A protein surface that mixes exposed hydrophobic side chains with charged ones poses two problems at once. A binder has to cover the nonpolar patches closely enough to displace water, without stranding a charge or pressing it against another of the same sign. The site on archaeal 30S ribosomal protein S8 was such a surface, with leucines and tyrosines lying among lysines and glutamates. All structures and outcomes here were computed, and no binding was measured.

Target sequence: MSQDIVADALNQMMNIIRARKKELVVKRYSKFLLSILALAKLHGYVESYTPNEEEKTLAIKLGKIHACGAIKPRFVVAKDEIEKYVHRFLPAKHIGMLVVSTSQGIMTHKTALEKGIGGCLVAYMY

Starting minibinder, 86 residues: SKEAIMYFEGDEVIFGGEKVTAFEVVDDGDIVVFVLEDKNGLIFVFMFDGDDMSPEFKQSLLNFLELNKEKFPEALEKFKKYLASQ

This is the structural model for those sequences.
Amino acid sequence: MSQDIVADALNQMMNIIRARKKELVVKRYSKFLLSILALAKLHGYVESYTPNEEEKTLAIKLGKIHACGAIKPRFVVAKDEIEKYVHRFLPAKHIGMLVVSTSQGIMTHKTALEKGIGGCLVAYMY
Amino acid sequence: SKEAIMYFEGDEVIFGGEKVTAFEVVDDGDIVVFVLEDKNGLIFVFMFDGDDMSPEFKQSLLNFLELNKEKFPEALEKFKKYLASQ
Repeated sequence: MSQDIVADALNQMMNIIRARKKELVVKRYSKFLLSILALAKLHGYVESYTPNEEEKTLAIKLGKIHACGAIKPRFVVAKDEIEKYVHRFLPAKHIGMLVVSTSQGIMTHKTALEKGIGGCLVAYMY
Repeated sequence: SKEAIMYFEGDEVIFGGEKVTAFEVVDDGDIVVFVLEDKNGLIFVFMFDGDDMSPEFKQSLLNFLELNKEKFPEALEKFKKYLASQ
């Protein structure tokens, strides 16, 4: 359970969403989680995230978000396969984002499609 | 290597041989996360940790942060602390 920092953090975020709250503190973070939150902040799902280096915790303030979760298993998909997973995990073609880990960094499914590359599906948010 | 993909030319970021704009830099000491925008407006995130960075890369990153200190003052301060602790 605690072996997957990203899944644990996204589960805690989803619990906060369900409780109609906006703030949480996660007890662990990784560079991978920080990268996902940086992308989420840019797209408005996260308002802010602040590491506390002394306690090794991460404070997260949610933005406009209805749902999020880790994608399990982390499907490795070609560029041609991305659209079917958009349909599977997002409520509509133009709503939300899939987080894709690629050889060129972490990006949304839209960016991966525009760059013509595939990758590993990590998370969804809408 | 990640340094072959992304590096600095003074106050500019070069990714895949092209200039990109650093939109946000998040520095947690030994972890540095870049939110980047390419010439087409596409946004992506690229990251380094202490094991990914040569001494030469660390120096060029420090210089980049110094030249961009108005944009990334917290990242600059955290990276300075990281380097001092090495």

Each candidate was made from the running best and compared with it. The starting design held that place first. It could not be placed reliably on the target, so none of its residues had contacts that could be trusted.

The first candidate carried M47P, exchanging a flexible methionine in the binder's fifth strand for proline. The change was expected to reduce affinity, and the binding mode stayed uncertain. Proline restricts the backbone and lacks an amide hydrogen, but no contacts tied either property to the result.

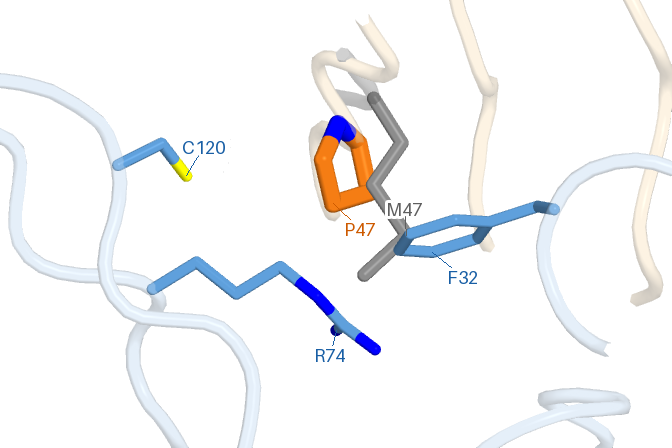
M47P near target Phe32, Arg74 and Cys120, with the old binder laid onto the new pose, the old side chain gray, the new one orange and target residues blue. Each close-up shows one of several predicted models, with close polar atoms joined by dashes; the text counts only contacts that most of the models share.

F15W enlarged an aromatic ring in the binder's second strand, while D38L replaced an acid in the fourth with leucine. Together they lowered predicted affinity. No dependable pose emerged, and the loss could not be assigned to either change.

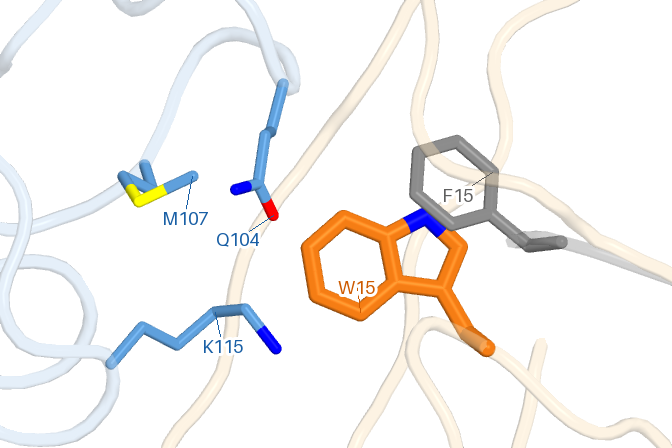
F15W with target Gln104, Met107 and Lys115.

In the third strand, E24Q turned the carboxylate of binder Glu24 into a neutral amide of similar size. Affinity was expected to fall. With the complex still undefined, the cost could not be traced to a partner on the target.

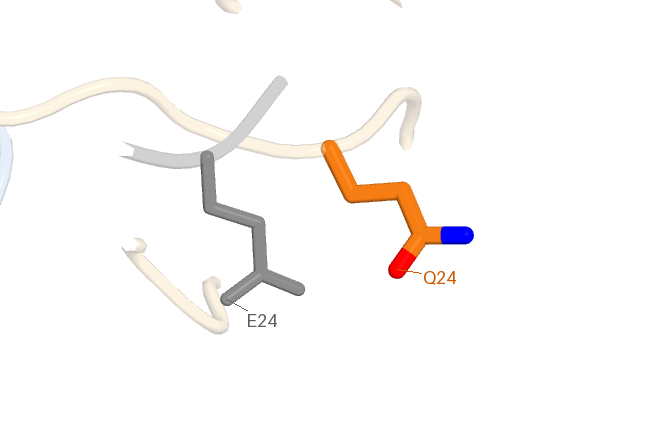
E24Q, with the old binder laid onto the new pose and no target residue close enough to draw.

I43Y put a phenol ring in place of the branched Ile43 in the binder's fifth strand. This too was expected to reduce affinity. The ring's position against the target was too uncertain to suggest why.

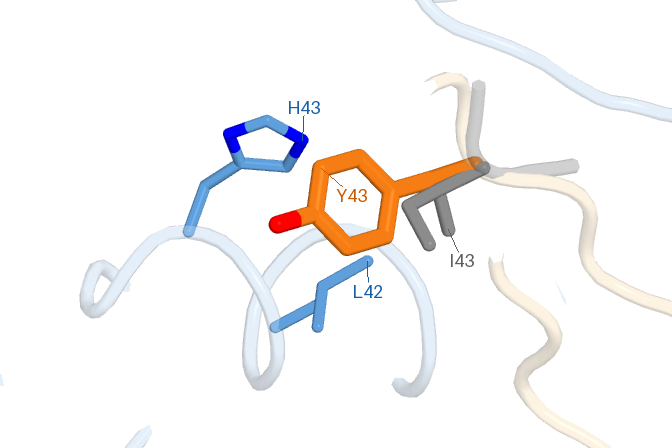
I43Y beside target Leu42 and His43.

One position earlier, L42H swapped the binder's nonpolar Leu42 for the more polar histidine. Predicted affinity stayed about the same. The binder still had no settled placement, and the change was not kept.

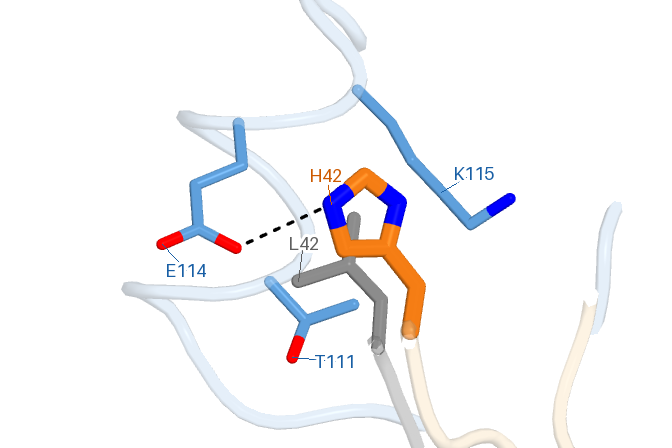
L42H with target Thr111, Glu114 and Lys115.

V45H introduced histidine farther along that strand, at binder Val45. A reduction in affinity was predicted, again without a trustworthy pose. Valine suits a strand backbone and fits small spaces, so a larger polar ring may have disturbed either folding or fit.

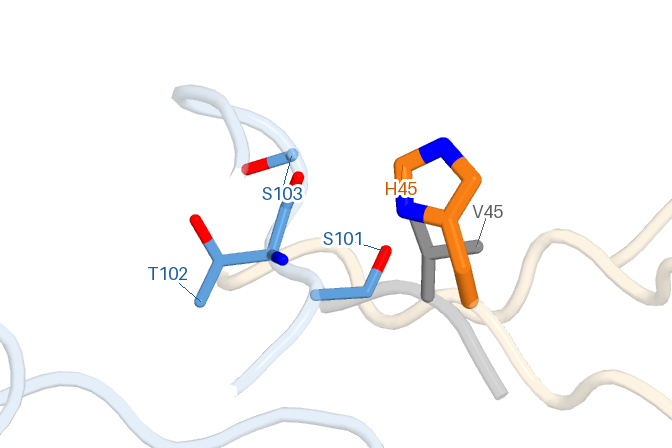
V45H near target Ser101, Thr102 and Ser103, with the old binder superposed on the new pose.

M47H replaced the pliable thioether chain of binder Met47 with a flat imidazole. The candidate was expected to bind more weakly than the running best. Its orientation remained in doubt, which left the result unexplained.

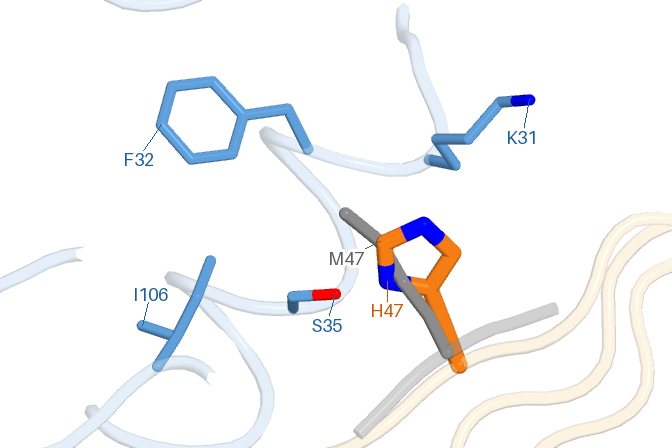
M47H with target Lys31, Phe32, Ser35 and Ile106.

Also in the fifth strand, F44N traded the ring of binder Phe44 for a small amide. Expected affinity declined. No reliable contacts appeared, though the loss of nonpolar surface and asparagine's low preference for strands were both plausible causes.

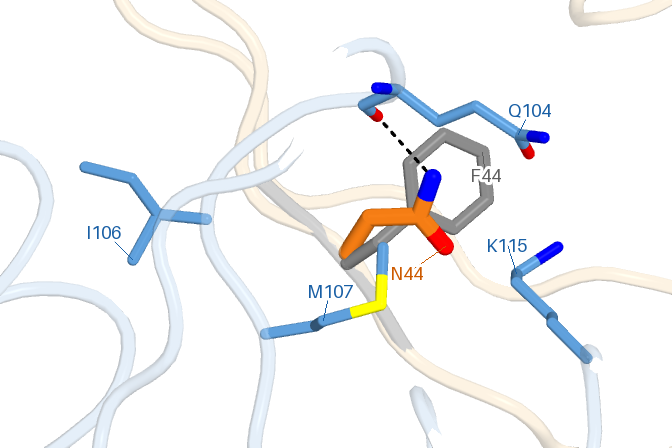
F44N among target Gln104, Ile106, Met107 and Lys115.

In the loop after that strand, D49L made the binder's acidic Asp49 hydrophobic. The change was expected to reduce affinity. A useful charge may have been lost, but the pose was too doubtful to establish this.

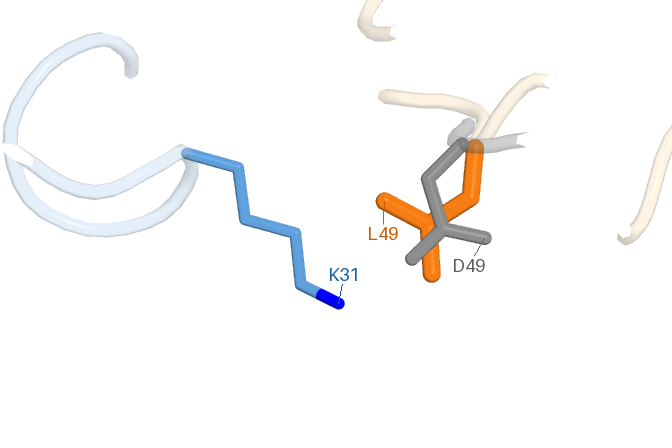
D49L beside target Lys31.

D52P removed another binder loop acid, Asp52, and installed proline. Predicted affinity went down, and the placement remained unresolved. The effects of losing a charge and stiffening the loop could not be separated, and the starting design remained the running best.

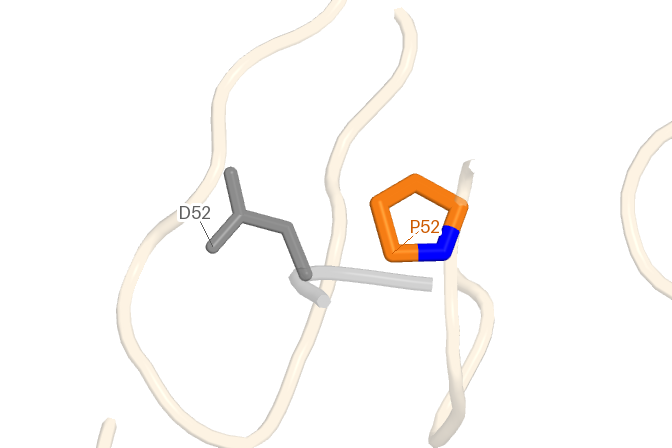
D52P, with the old binder laid onto the new pose and no target residue within drawing range.

D28A trimmed Asp28, in the binder's third strand, to a methyl side chain. This was expected to enhance affinity greatly, and the candidate became the running best. The binder now took a well-defined position, with Ala28 resting against target Tyr29 and Pro51. Those rings offer largely nonpolar surfaces, where a carboxylate would probably have to shed water with little compensation. Alanine could sit close to them without that cost.

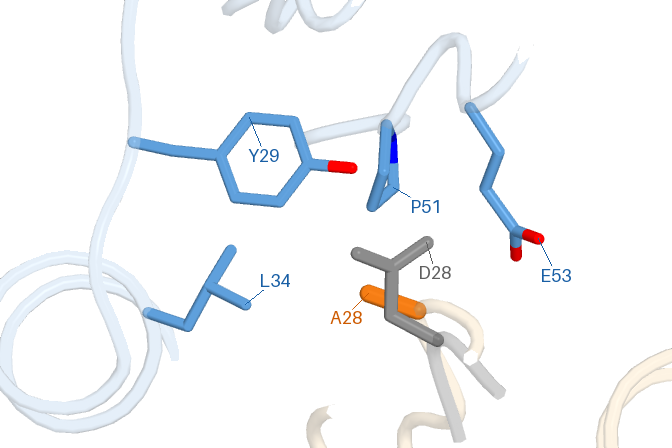
D28A with target Tyr29, Leu34, Pro51 and Glu53.

With Ala28 carried forward, the next candidate combined E24L and F46M. Binder Glu24 had formed a salt bridge with target Lys41, and binder Phe46 had lain against the target loop at Gln104 and Gly105. The pair was expected to reduce affinity sharply. The binder could no longer be placed with confidence. Leucine cannot form an ion pair, and methionine lacks a flat face to lay on a loop backbone, so either change, or both, could have been responsible.

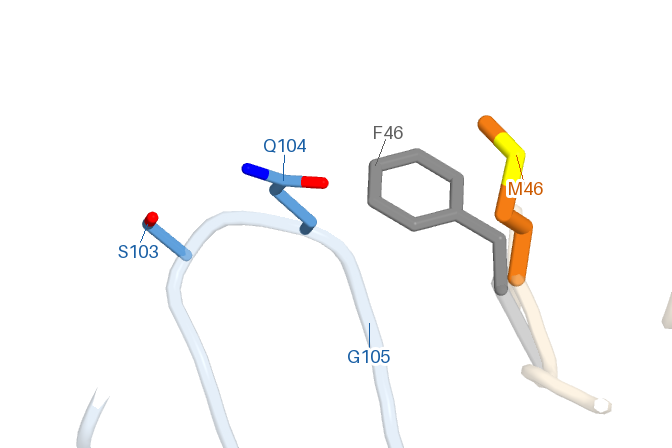
F46M against target Ser103, Gln104 and Gly105.

E24N altered only binder Glu24, the partner of target Lys41, giving it a shorter, neutral side chain. A large drop in affinity was predicted. Asn24 found no consistent partner, and binder Ala28 and Ile31 both lost touch with target Tyr29. Glutamate's reach and charge may therefore have helped to seat this part of the binder, with effects beyond its own contact.

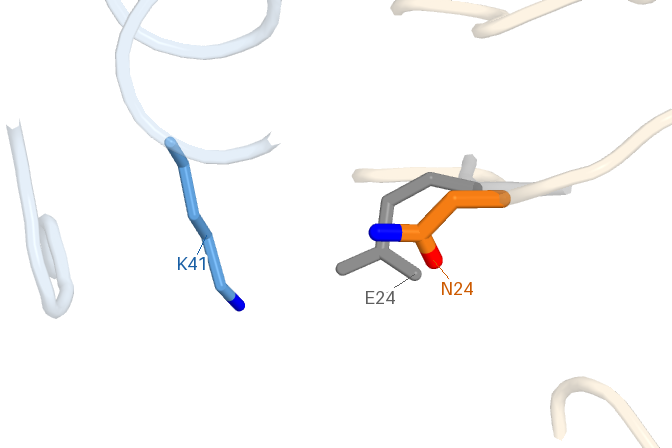
E24N and target Lys41.

A28Y placed a large aromatic side chain where binder Ala28 had met target Tyr29 and Pro51. The change was expected to reduce affinity substantially. Tyr28 kept the contact with Pro51 and reached target Leu34 and Tyr49, but left Tyr29. Binder Val26 also came away from target Tyr49, binder Gly29 lost its backbone hydrogen bond to target Glu53, and binder Asp27 no longer lay near that glutamate. The ring probably pushed this segment out of position, making its own contacts at the expense of its neighbors.

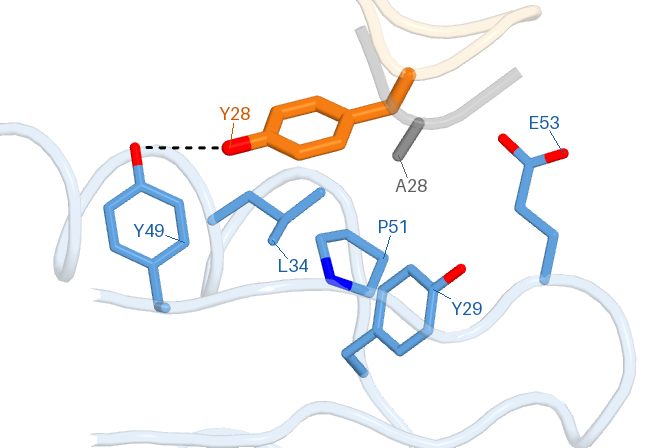
A28Y among target Tyr29, Leu34, Tyr49, Pro51 and Glu53.

K2G and K78E changed two binder lysines together. Lys2, in a loop, had sat near the similarly charged target Lys31, while Lys78, in the second helix, had only grazed target Glu53. Predicted affinity fell steeply, and the pose became unreliable. Removing the charge at position 2 might have eased one repulsion, but Glu78 could have created another with Glu53, and glycine could have loosened the amino terminus. Neither change was tested alone.

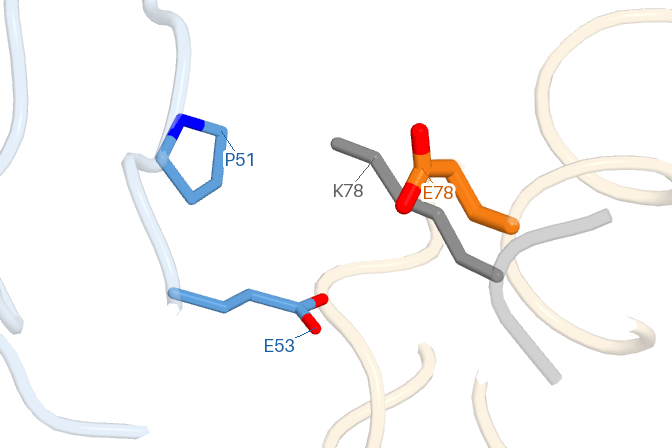
K78E with target Pro51 and Glu53.

D27V substituted valine for Asp27 in the binder's third strand, where the acid had lain close to target Glu53. A large enhancement of affinity was expected, and this candidate became the running best, carrying Val27 and Ala28. Valine made only glancing contact with Glu53, so new packing was an unlikely explanation. More probably the gain came from ending the repulsion between two carboxylates, perhaps aided by valine's preference for strands.

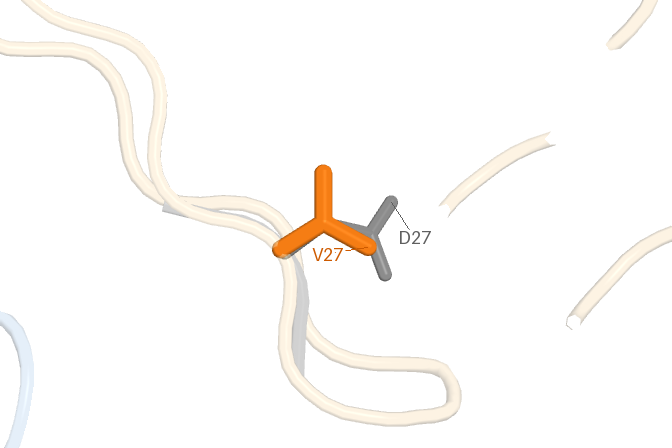
D27V, with no target residue near enough to be shown.

I43E and M47P were then made together in the fifth strand. Binder Ile43 had touched target Leu42, and binder Met47 had touched target Lys31, Phe32 and Ile106. The combination was expected to enhance affinity, and both changes passed into the running best. Glu43 still lay against target Leu42, presumably through its methylene groups, while Pro47 kept Lys31 and Ile106 but gave up Phe32. Binder Val35 gained contact with target Leu42, and binder Val45 gained packing against target Ala38, suggesting that the sheet had settled more snugly.

Neither change could be credited alone. M47P had lowered predicted affinity in the starting design, so its effect may have depended on the surrounding sequence, or I43E may have outweighed its cost.

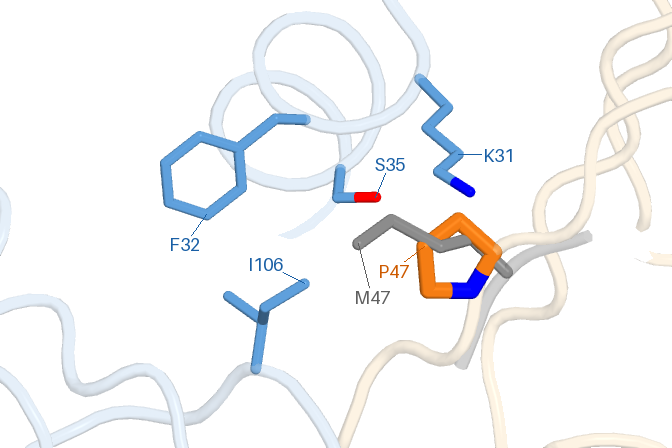
M47P with target Lys31, Phe32, Ser35 and Ile106.

V45D put an acid at binder Val45, which had nestled against target Ser35, Ala38 and Leu39 and shared a backbone-to-backbone hydrogen bond with target Ile106. Affinity was expected to fall greatly, and no reliable pose survived. Burying a carboxylate against this mostly nonpolar helix face would be costly and could also disrupt the backbone pairing. The earlier result with histidine was consistent with a preference for a compact hydrophobic residue here.

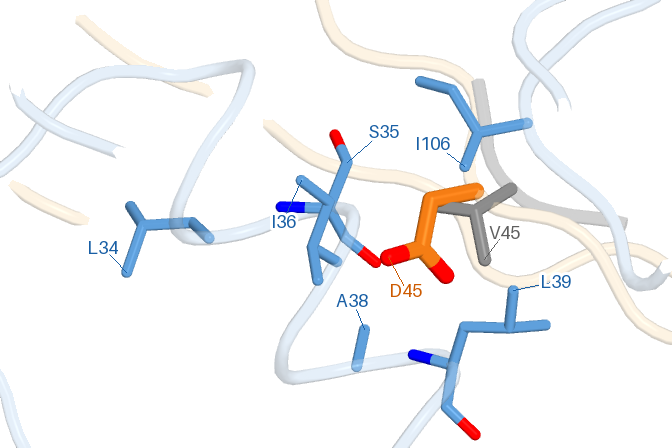
V45D laid onto the earlier design's pose, with target Leu34, Ser35, Ile36, Ala38, Leu39 and Ile106.

A22L enlarged binder Ala22, a third-strand residue with no persistent contact on the target. Expected affinity was essentially unchanged, and the running best was retained. Leu22 did not engage the target either, so its extra surface apparently went unused. The salt bridge between binder Glu24 and target Lys41 disappeared in this model, a warning that the ion pair alone might not explain the earlier losses involving position 24.

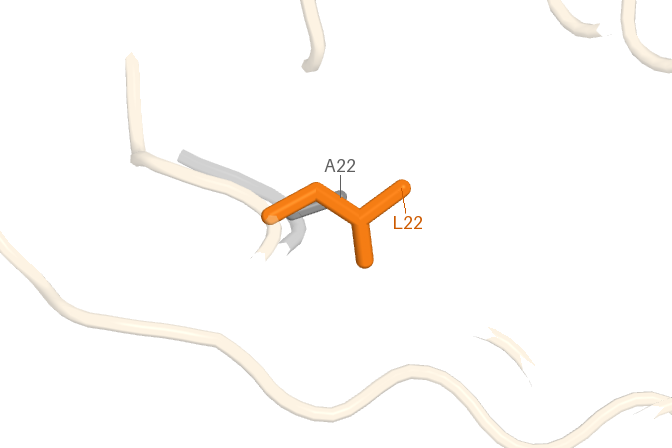
A22L, with no target residue close enough to appear.

The best design overall carried D27V, D28A, I43E and M47P. It had a confidently modelled interface and was expected to bind far more strongly than the starting design.

Final sequence: SKEAIMYFEGDEVIFGGEKVTAFEVVVAGDIVVFVLEDKNGLEFVFPFDGDDMSPEFKQSLLNFLELNKEKFPEALEKFKKYLASQ

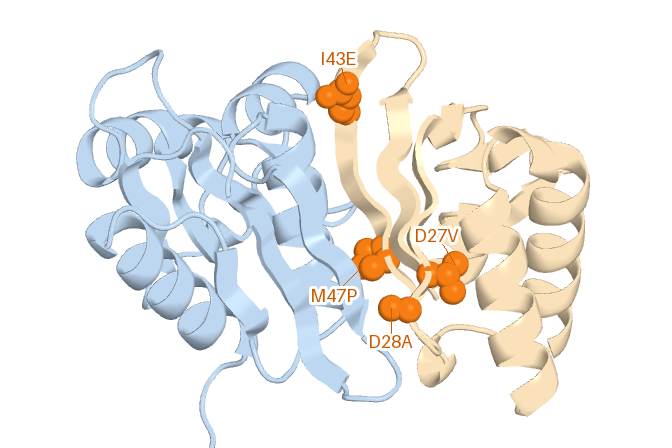
The whole final complex, with the target pale blue, the binder pale orange and the side chains that differ from the start as orange spheres.

Taken together, the predictions favored a binder that laid its third, fourth and fifth strands across the target. In the fifth strand, they preferred a compact hydrophobic residue at position 45, against target Ser35, Ala38 and Leu39, with its backbone bonded to target Ile106. Aromatic rings flanked it, with binder Phe44 on target Met107 and binder Phe46 and Phe15 on the loop around target Gln104. Binder Phe23, Val35 and Glu43 covered target Leu42, although Glu43 and Pro47 were supported only as a pair.

At the end of the third strand, the predictions favored a small nonpolar residue at binder position 28, facing target Tyr29 and Pro51, and an uncharged one at position 27, near target Glu53. That arrangement left binder Val26 on target Tyr49, binder Ile31 on target Tyr29 and Leu34, and the binder's Gly29 backbone bonded to Glu53. Acids suited places where target lysines could meet them: binder Glu24 with Lys41, Asp38 with Lys115, and Asp49 and Asp52 with Lys31, though the worth of each salt bridge remained uncertain. The features to avoid, by these predictions, were an acid at binder position 27, charge or bulk at 28, a polar side chain at 44 or 45, and a neutral replacement for Glu24.